# Side-chain replacements in a minibinder against a Citrobacter DNA breaking-rejoining protein

The site on this Citrobacter DNA breaking-rejoining protein poses a mixed chemical problem. Its strands present backbone hydrogen-bonding groups and charged side chains, while a neighbouring loop carries tryptophan and proline. A binder has to satisfy the polar groups it covers and also fit the nonpolar surfaces.

Target sequence: MFCGSLLLATVPAHAAYKADETHVIQFKKGTSGADIKGTITGDKTKDYTFVAKKGQTMQAVLKSAWPHPFMSIIAPGEQFIFDGMMSGDTYKNTLPASGKYTIRIYQKGAAKDEGKTNAFQLHMKITN

The starting minibinder had 71 residues, with an N-terminal loop followed by two helices.

Starting sequence: QNYGINPDGTQRIPGIPEALPLLIEESEEYIADLERELRRDPGNPKVIAAYERAVRNYRDFLRDYAEELAQ

Backbone model:
Amino acid sequence: MFCGSLLLATVPAHAAYKADETHVIQFKKGTSGADIKGTITGDKTKDYTFVAKKGQTMQAVLKSAWPHPFMSIIAPGEQFIFDGMMSGDTYKNTLPASGKYTIRIYQKGAAKDEGKTNAFQLHMKITN
Amino acid sequence: QNYGINPDGTQRIPGIPEALPLLIEESEEYIADLERELRRDPGNPKVIAAYERAVRNYRDFLRDYAEELAQ
């Protein structure tokens, strides 16, 4: 159920996004990335944030058994630089800005609507 | 404390303790579904591609889990 027509409050057309969980990744000495495991259930989302510099190369790979979940990558200033639904499970590119990045894990379609829980493994690595 | 650092320099971030067992279980379920679809429609290139991806990921999950158990 997504329609606000049955409620006193309407669903705003431009409601601000808020993740169900947000995890900050701080790279410890001797590390250059993260190996993260978790689950996504239904319409819940998880954000993994980190700080990086313009010109660094990042590889981010999302692995799952089923063809869900997906990842999006958001650069500083809310600029989406990767849409996994369209582009697949692997991002490898030079980062366009310095600041806070977000890798957002989410589901769409039947997995979202039916409340399915899918496990995932996210590997990300940053090189200079 | 230190949750481990992979040989490639990535750090292991704590997750749910059952994540790899869940990935393995989900892989076996999905592979069984794809094998059923291949019996109904042998040679379907989309199903073959999905099957190959599922088997690759399954093997990776089994290896990663065996490595966790050996630590």
């Amino acid at each position: 159920m997504f329609c606000g027509s049955l409620l006193l409050a309407t669903v705003p057309a431009h409601a601000a996004y808020k993740a169900d969980e947000t995890h900050v990744i701080q790279f410890k000495k001797g590390t250059s990335g993260a190996d993260i495991k978790g689950t996504i259930t239904g319409d819940k989302t998880k954000d993994y944030t980190f700080v990086a510099k313009k010109g660094q190369t990042m590889q981010a790979v999302l692995k799952s058994a089923w063809p869900h979940p997906f990842m999006s990558i958001i650069a500083p200033g809310e600029q989406f630089i990767f849409d996994g639904m369209m582009s697949g499970d692997t991002y490898k590119n030079t980062l366009p800005a310095s600041g806070k990045y977000t890798i957002r894990i989410y589901q769409k379609g039947a997995a979202k609507d039916e409340g399915k829980t899918n496990a995932f493994q996210l590997h990300m690595k940053i090189t200079n | 404390q230190n949750y481990g650092i992979n040989p490639d320099g990535t750090q292991r971030i704590p997750g749910i303790p059952e994540a790899l067992p869940l990935l393995i279980e989900e892989s076996e379920e999905y592979i069984a579904d794809l094998e059923r679809e291949l019996r109904r429609d042998p040679g379907n290139p989309k199903v073959i591609a999905a099957y190959e991806r599922a088997v690759r990921n399954y093997r990776d999950f089994l290896r990663d889990y065996a490595e966790e158990l050996a630590q």

All structures and binding outcomes here were predicted computationally, and none was measured in an assay. Each trial made one replacement in the current lead, the best binder up to that point.

## Trial 1

L23W, in the binder's first helix, came out far behind the starting design in the prediction. Leucine had packed against target S64, A119 and F120, and the variant had no reliable placement on the target. The indole was probably too bulky for that space.

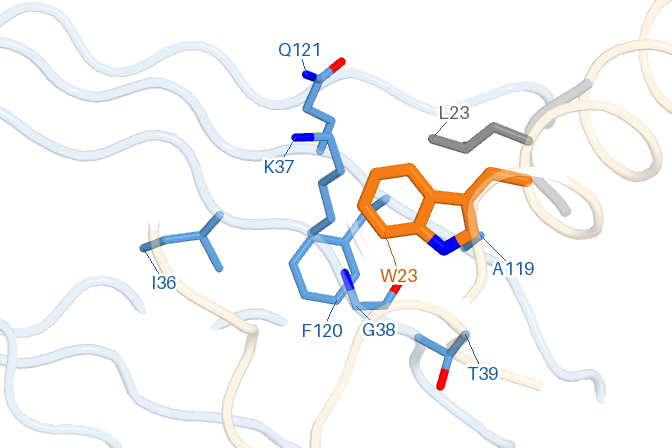
L23W overlaid on the earlier pose near target A119 and F120, with the old side chain gray, the new one orange and target residues blue. In every panel, a dashed line is a polar contact in that particular model; the text counts only contacts that most of the models share.

## Trial 2

F61W, in the second helix, fell far behind in the prediction. Phenylalanine had rested on target K63 and S64. Tryptophan preserved aromatic character while adding size and a hydrogen-bond donor, but the complex was too uncertain to show why it fared poorly in this sequence.

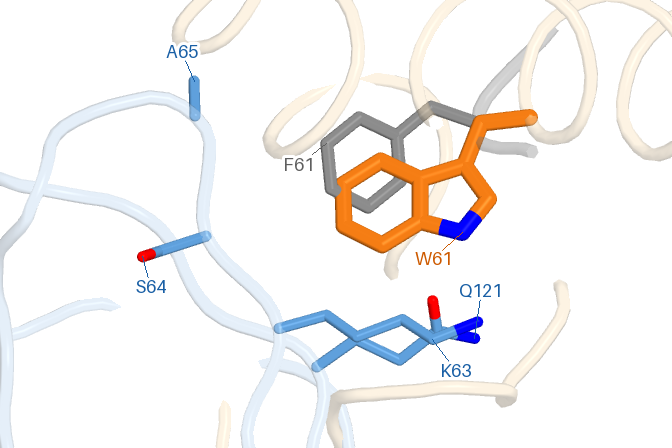
F61W overlaid on the earlier pose, with target K63, S64, A65 and Q121.

## Trial 3

The prediction put Q11K, in the binder's loop, far behind. Glutamine had hydrogen-bonded to the backbone of target Q26, packed on T31 and paired its own backbone with G33 and D35. No dependable pose emerged with lysine, suggesting that a longer, charged side chain suited this closely paired segment badly.

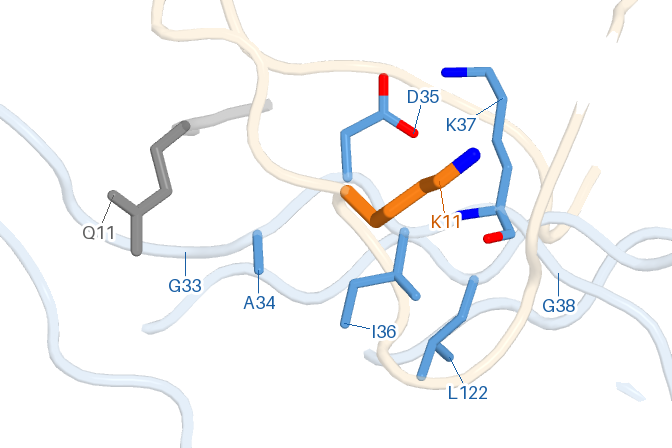
Q11K overlaid on the earlier pose beside target G33 through G38.

## Trial 4

Q1Y, at the binder's N-terminus, also came out far behind in the prediction. Glutamine had made no persistent contact with the target, yet the tyrosine variant could not be placed with confidence. The contacts did not explain this.

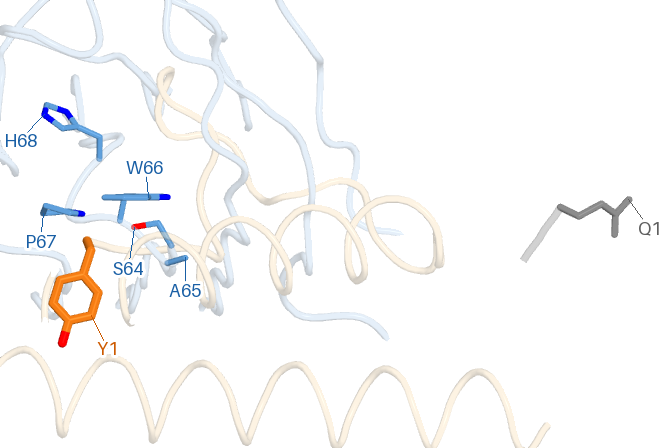
Q1Y overlaid on the earlier pose, with target S64 through H68.

## Trial 5

D33E, in the first helix, came out ahead in the prediction and became the current lead. Both aspartate and glutamate only grazed target W66, and binder Q11 lost its hydrogen bond to the backbone of target Q26. Glutamate generally suits helices better than aspartate, which may have helped, but the contacts offered no clear reason.

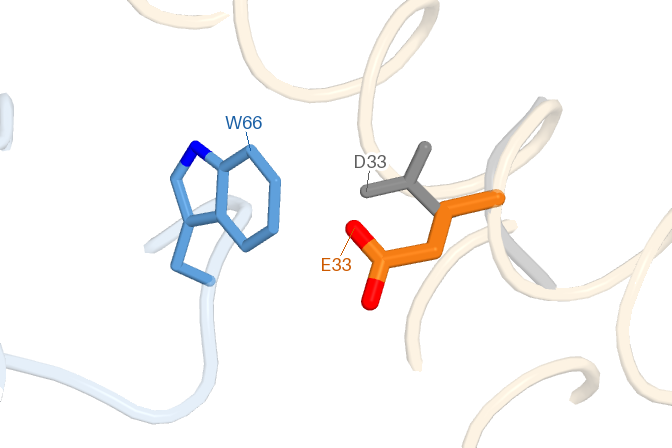
D33E beside target W66.

## Trial 6

With L23V, the design dropped far behind the current lead in the prediction. Leucine's packing on target S64, A119 and F120 gave way to an unresolved pose. Valine is shorter and branches close to the backbone. Since tryptophan had also lost here, the position seemed to need leucine's particular size and shape.

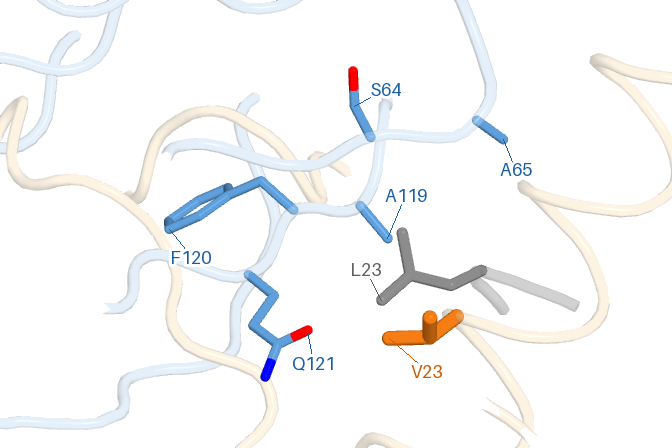
L23V overlaid on the earlier pose near target S64, A119 and F120.

## Trial 7

E33F finished far behind in the prediction. Glutamate had only brushed target W66, and although phenylalanine could in principle stack on an indole, no credible complex formed. Both acidic residues had been tolerated, so this peripheral helix position may prefer a polar side chain.

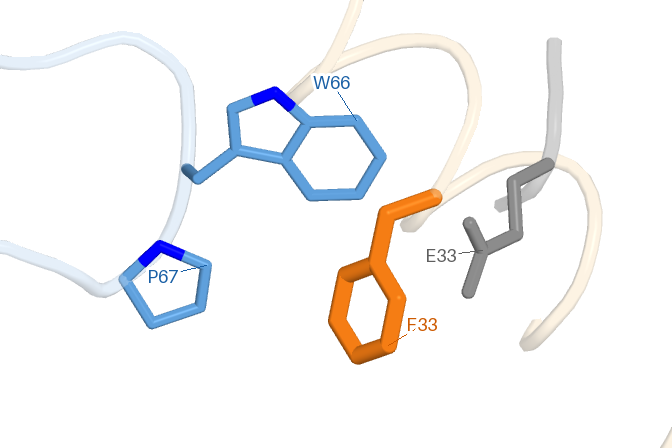
E33F overlaid on the earlier pose, with target W66 and P67.

## Trial 8

Reversing a charge in the first helix, E26K came out far behind in the prediction. Glutamate had packed on target W66, N118 and A119 and hydrogen-bonded to the A119 backbone. Lysine's side chain cannot accept a hydrogen bond, which may explain why the variant lacked a trustworthy pose.

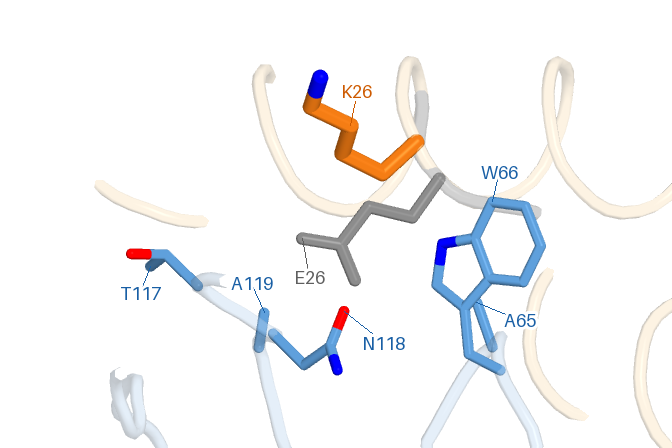
E26K overlaid on the earlier pose near target W66, N118 and A119.

## Trial 9

I16D, in the loop just before the first helix, moved ahead in the prediction and joined E33 in the current lead. Isoleucine had simply packed on target G38. Aspartate kept that contact, hydrogen-bonded to the backbone and side chain of target T39, formed a salt bridge with K46 and paired backbone to backbone with K37. An acid appeared to satisfy polar groups that isoleucine could not.

Nearby, binder E18 and A19 gained packing on target T39 and G38, respectively, and binder D8 gained a backbone hydrogen bond to target S32. Some contacts lapsed, including binder R53's hydrogen bond to the backbone of target W66.

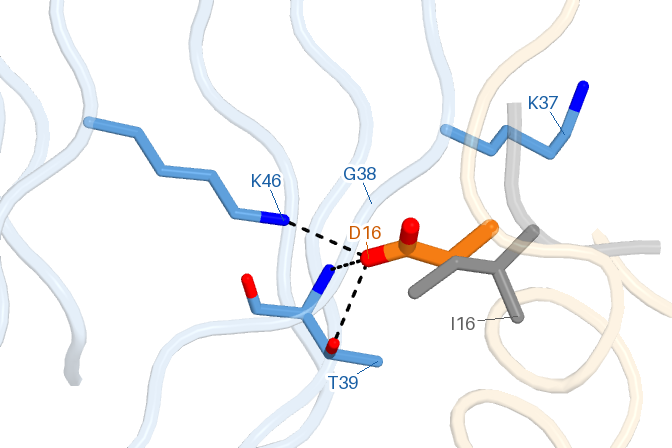
I16D with target K37, G38, T39 and K46.

## Trial 10

E29Q, in the first helix, came out about level in the prediction and was not kept. Glutamate had scarcely reached target W66, whereas the neutral glutamine packed on it. Binder E26 meanwhile lost its packing on target N118, so the changes may have cancelled.

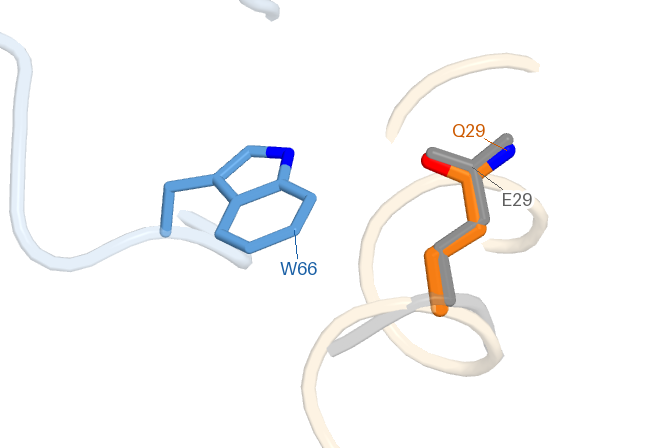
E29Q beside target W66.

## Trial 11

The loop replacement R12E came out behind in the prediction. Arginine had made only slight contact with target D35, but glutamate put a like charge close to it, and repulsion was a plausible cost. Binder N6 lost its hydrogen bond to target D35, and binder D8 lost its bond to target S32. New hydrogen bonds from binder Q11 to the backbone of target Q26 and K28 evidently did not compensate.

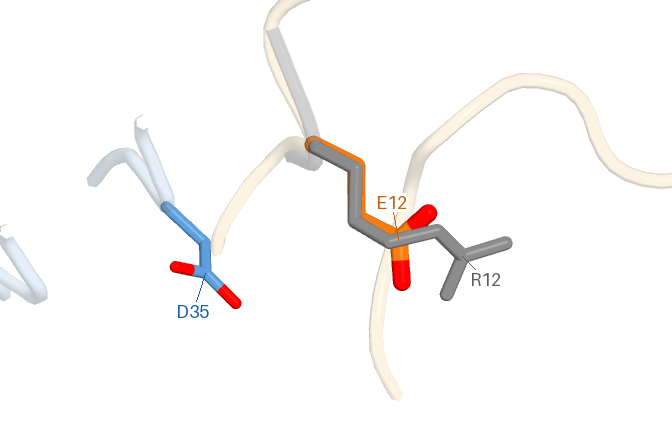
R12E beside target D35.

## Trial 12

L22Y left the design far behind in the prediction. This first-helix leucine had lain at the margin of target T39 and A119, and with tyrosine the binder's position became uncertain. The light contact may have concealed a space too tight for a rigid ring.

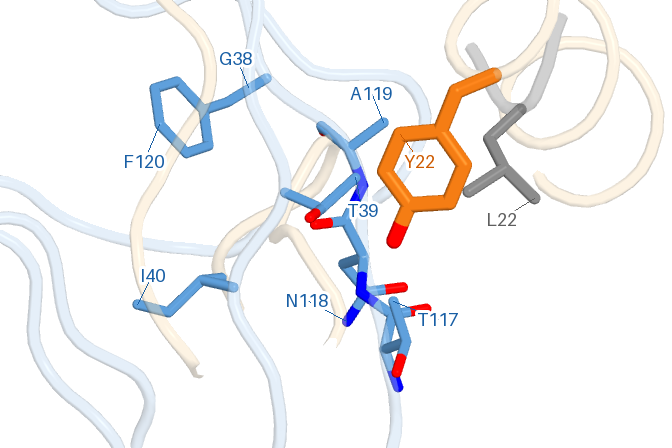
L22Y overlaid on the earlier pose near target T39 and A119.

## Trial 13

F61W, now made in a binder carrying D16 and E33, came out ahead in the prediction and entered the current lead. Tryptophan retained phenylalanine's packing on target K63 and S64, extended it to A65 and hydrogen-bonded to Q121, as its larger ring and indole NH allow. Binder L23 shifted its packing from target S64 to K37, and binder Y30 gained target A65. Binder R53 lost a salt bridge with target D89.

The same replacement had fallen far behind in trial 2. Perhaps the intervening replacements secured the pose enough to accommodate the indole, although their separate contributions to this reversal were not tested.

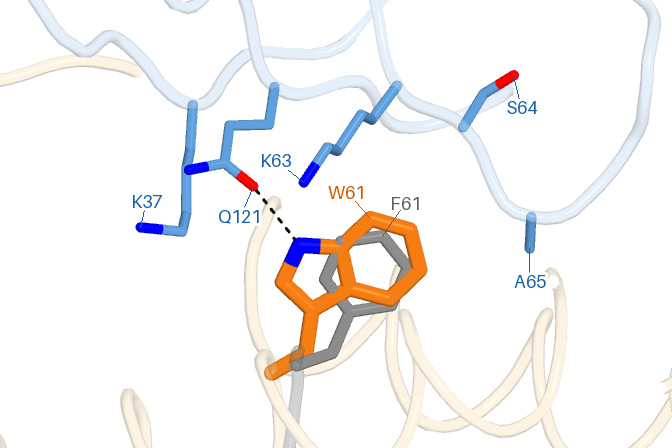
F61W with target K37, K63, S64, A65 and Q121.

## Trial 14

The prediction placed I5F roughly even with the current lead, which kept isoleucine. Either side chain at this loop position packed on target T31. The ring found no new partner, while binder D8 and G9 lost backbone hydrogen bonds to target K125 and S32, respectively. Extra hydrophobic bulk seemed tolerated but unrewarded.

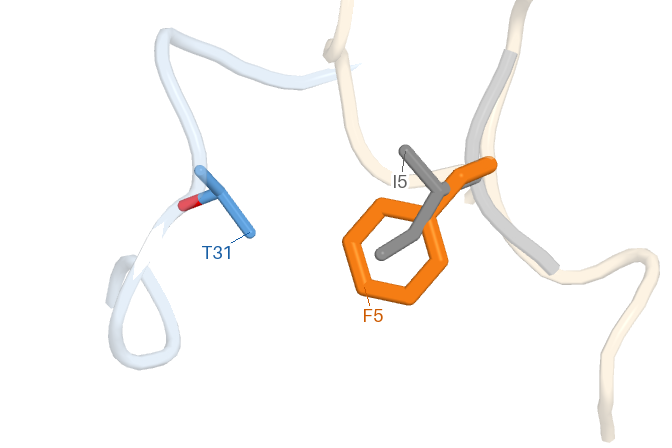
I5F beside target T31.

## Trial 15

N57I, in the second helix, came out far behind in the prediction. Asparagine had only lightly touched target K63 and S64, and the isoleucine variant gave no reliable pose. A branched hydrocarbon may have sat badly beside these polar residues, though such faint contacts hardly explained so large a loss.

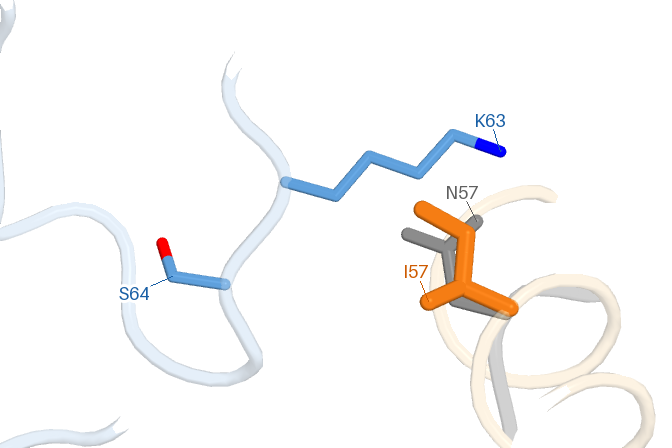
N57I overlaid on the earlier pose, with target K63 and S64.

## Trial 16

Far behind in the prediction, too, was D64N in the second helix. Aspartate formed a salt bridge with target K37 in the current lead, and the asparagine variant could not be confidently positioned. Because the amide has nearly the same shape, the missing charge was the likeliest cause.

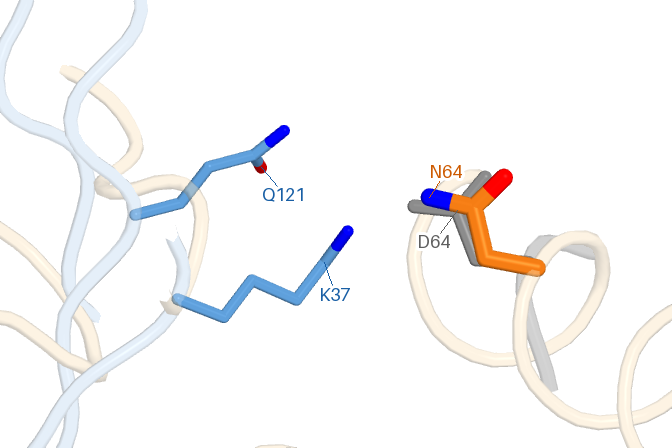
D64N overlaid on the earlier pose, with target K37 and Q121.

## Trial 17

D16E ended about level in the prediction, and aspartate stayed. Glutamate preserved the backbone pairing with target K37, the packing on G38, the hydrogen bonds to T39 and the salt bridge with K46. It added packing on target T39 but approached the like charge of target E21, and binder E18 lost its own T39 contact. The carboxylate appeared to matter more than side-chain length.

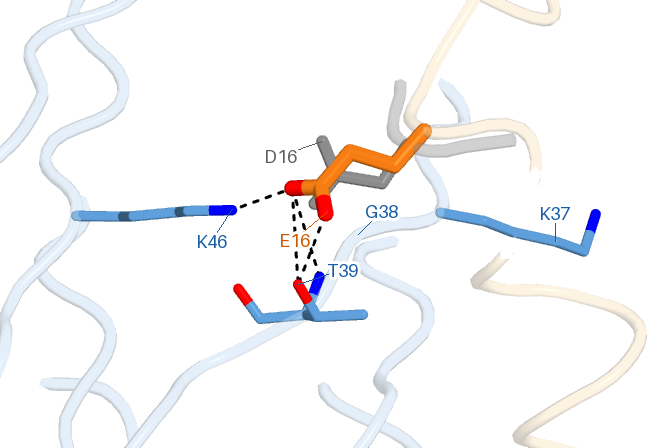
D16E with target K37, G38, T39 and K46.

## Trial 18

E18N, near the start of the first helix, came out far behind in the prediction. Glutamate had packed on target T39, whereas asparagine held no lasting contact and the binder shifted on the target. Shorter reach, lost charge or a less stable helix could each have contributed.

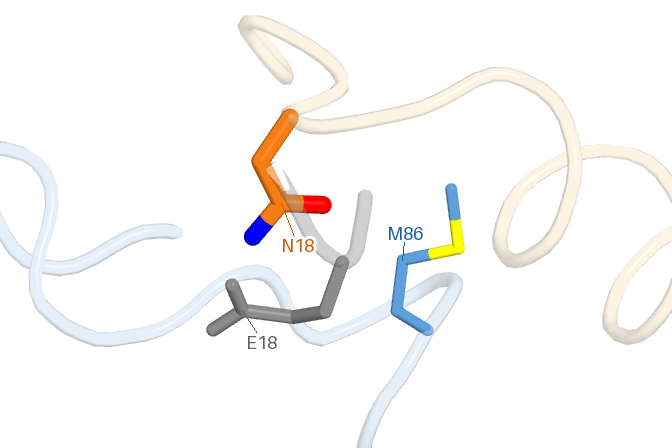
E18N with the earlier binder overlaid on the new pose, and target M86.

## The final design

The best design was the one from trial 13, carrying I16D, D33E and F61W. It came out far ahead of the start in the prediction, with a confidently modelled interface.

Final sequence: QNYGINPDGTQRIPGDPEALPLLIEESEEYIAELERELRRDPGNPKVIAAYERAVRNYRDWLRDYAEELAQ

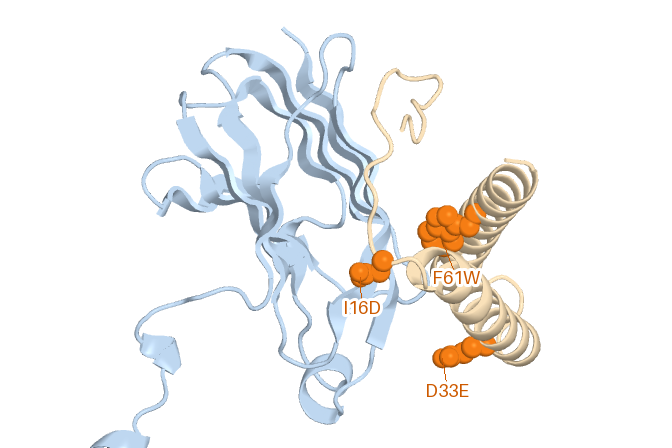
The final complex, with the target pale blue, the binder pale orange and the side chains that differ from the start as orange spheres.

## What this target wants from a binder

The predictions favor a loop that pairs its backbone with the target's S32 to K37 stretch, through binder G9, Q11, I13 and D16. They prefer glutamine to lysine at binder position 11, and an acid of either length at 16 to engage target T39 and K46.

In the first helix, they favor binder E18 against target T39, the medium-sized L23 against target A119 and F120, and E26 at the A119 backbone. Binder Y30, never varied, covered target A65 through P67, with glutamate preferred nearby at binder position 33. In the second helix, they favor a negative charge at binder position 64 for target K37. Tryptophan at binder position 61 reached target A65 and Q121, but was favored only with D16 and E33 present.

The predictions argue against aromatic rings at binder positions 1, 22, 23 and 33, valine at 23, isoleucine at 57, lysine at 26, asparagine at 18 or 64, and an acid at 12 beside target D35. Several of those positions had little or no contact with the target, so sparse contact was a poor guide to which residues could be freely replaced.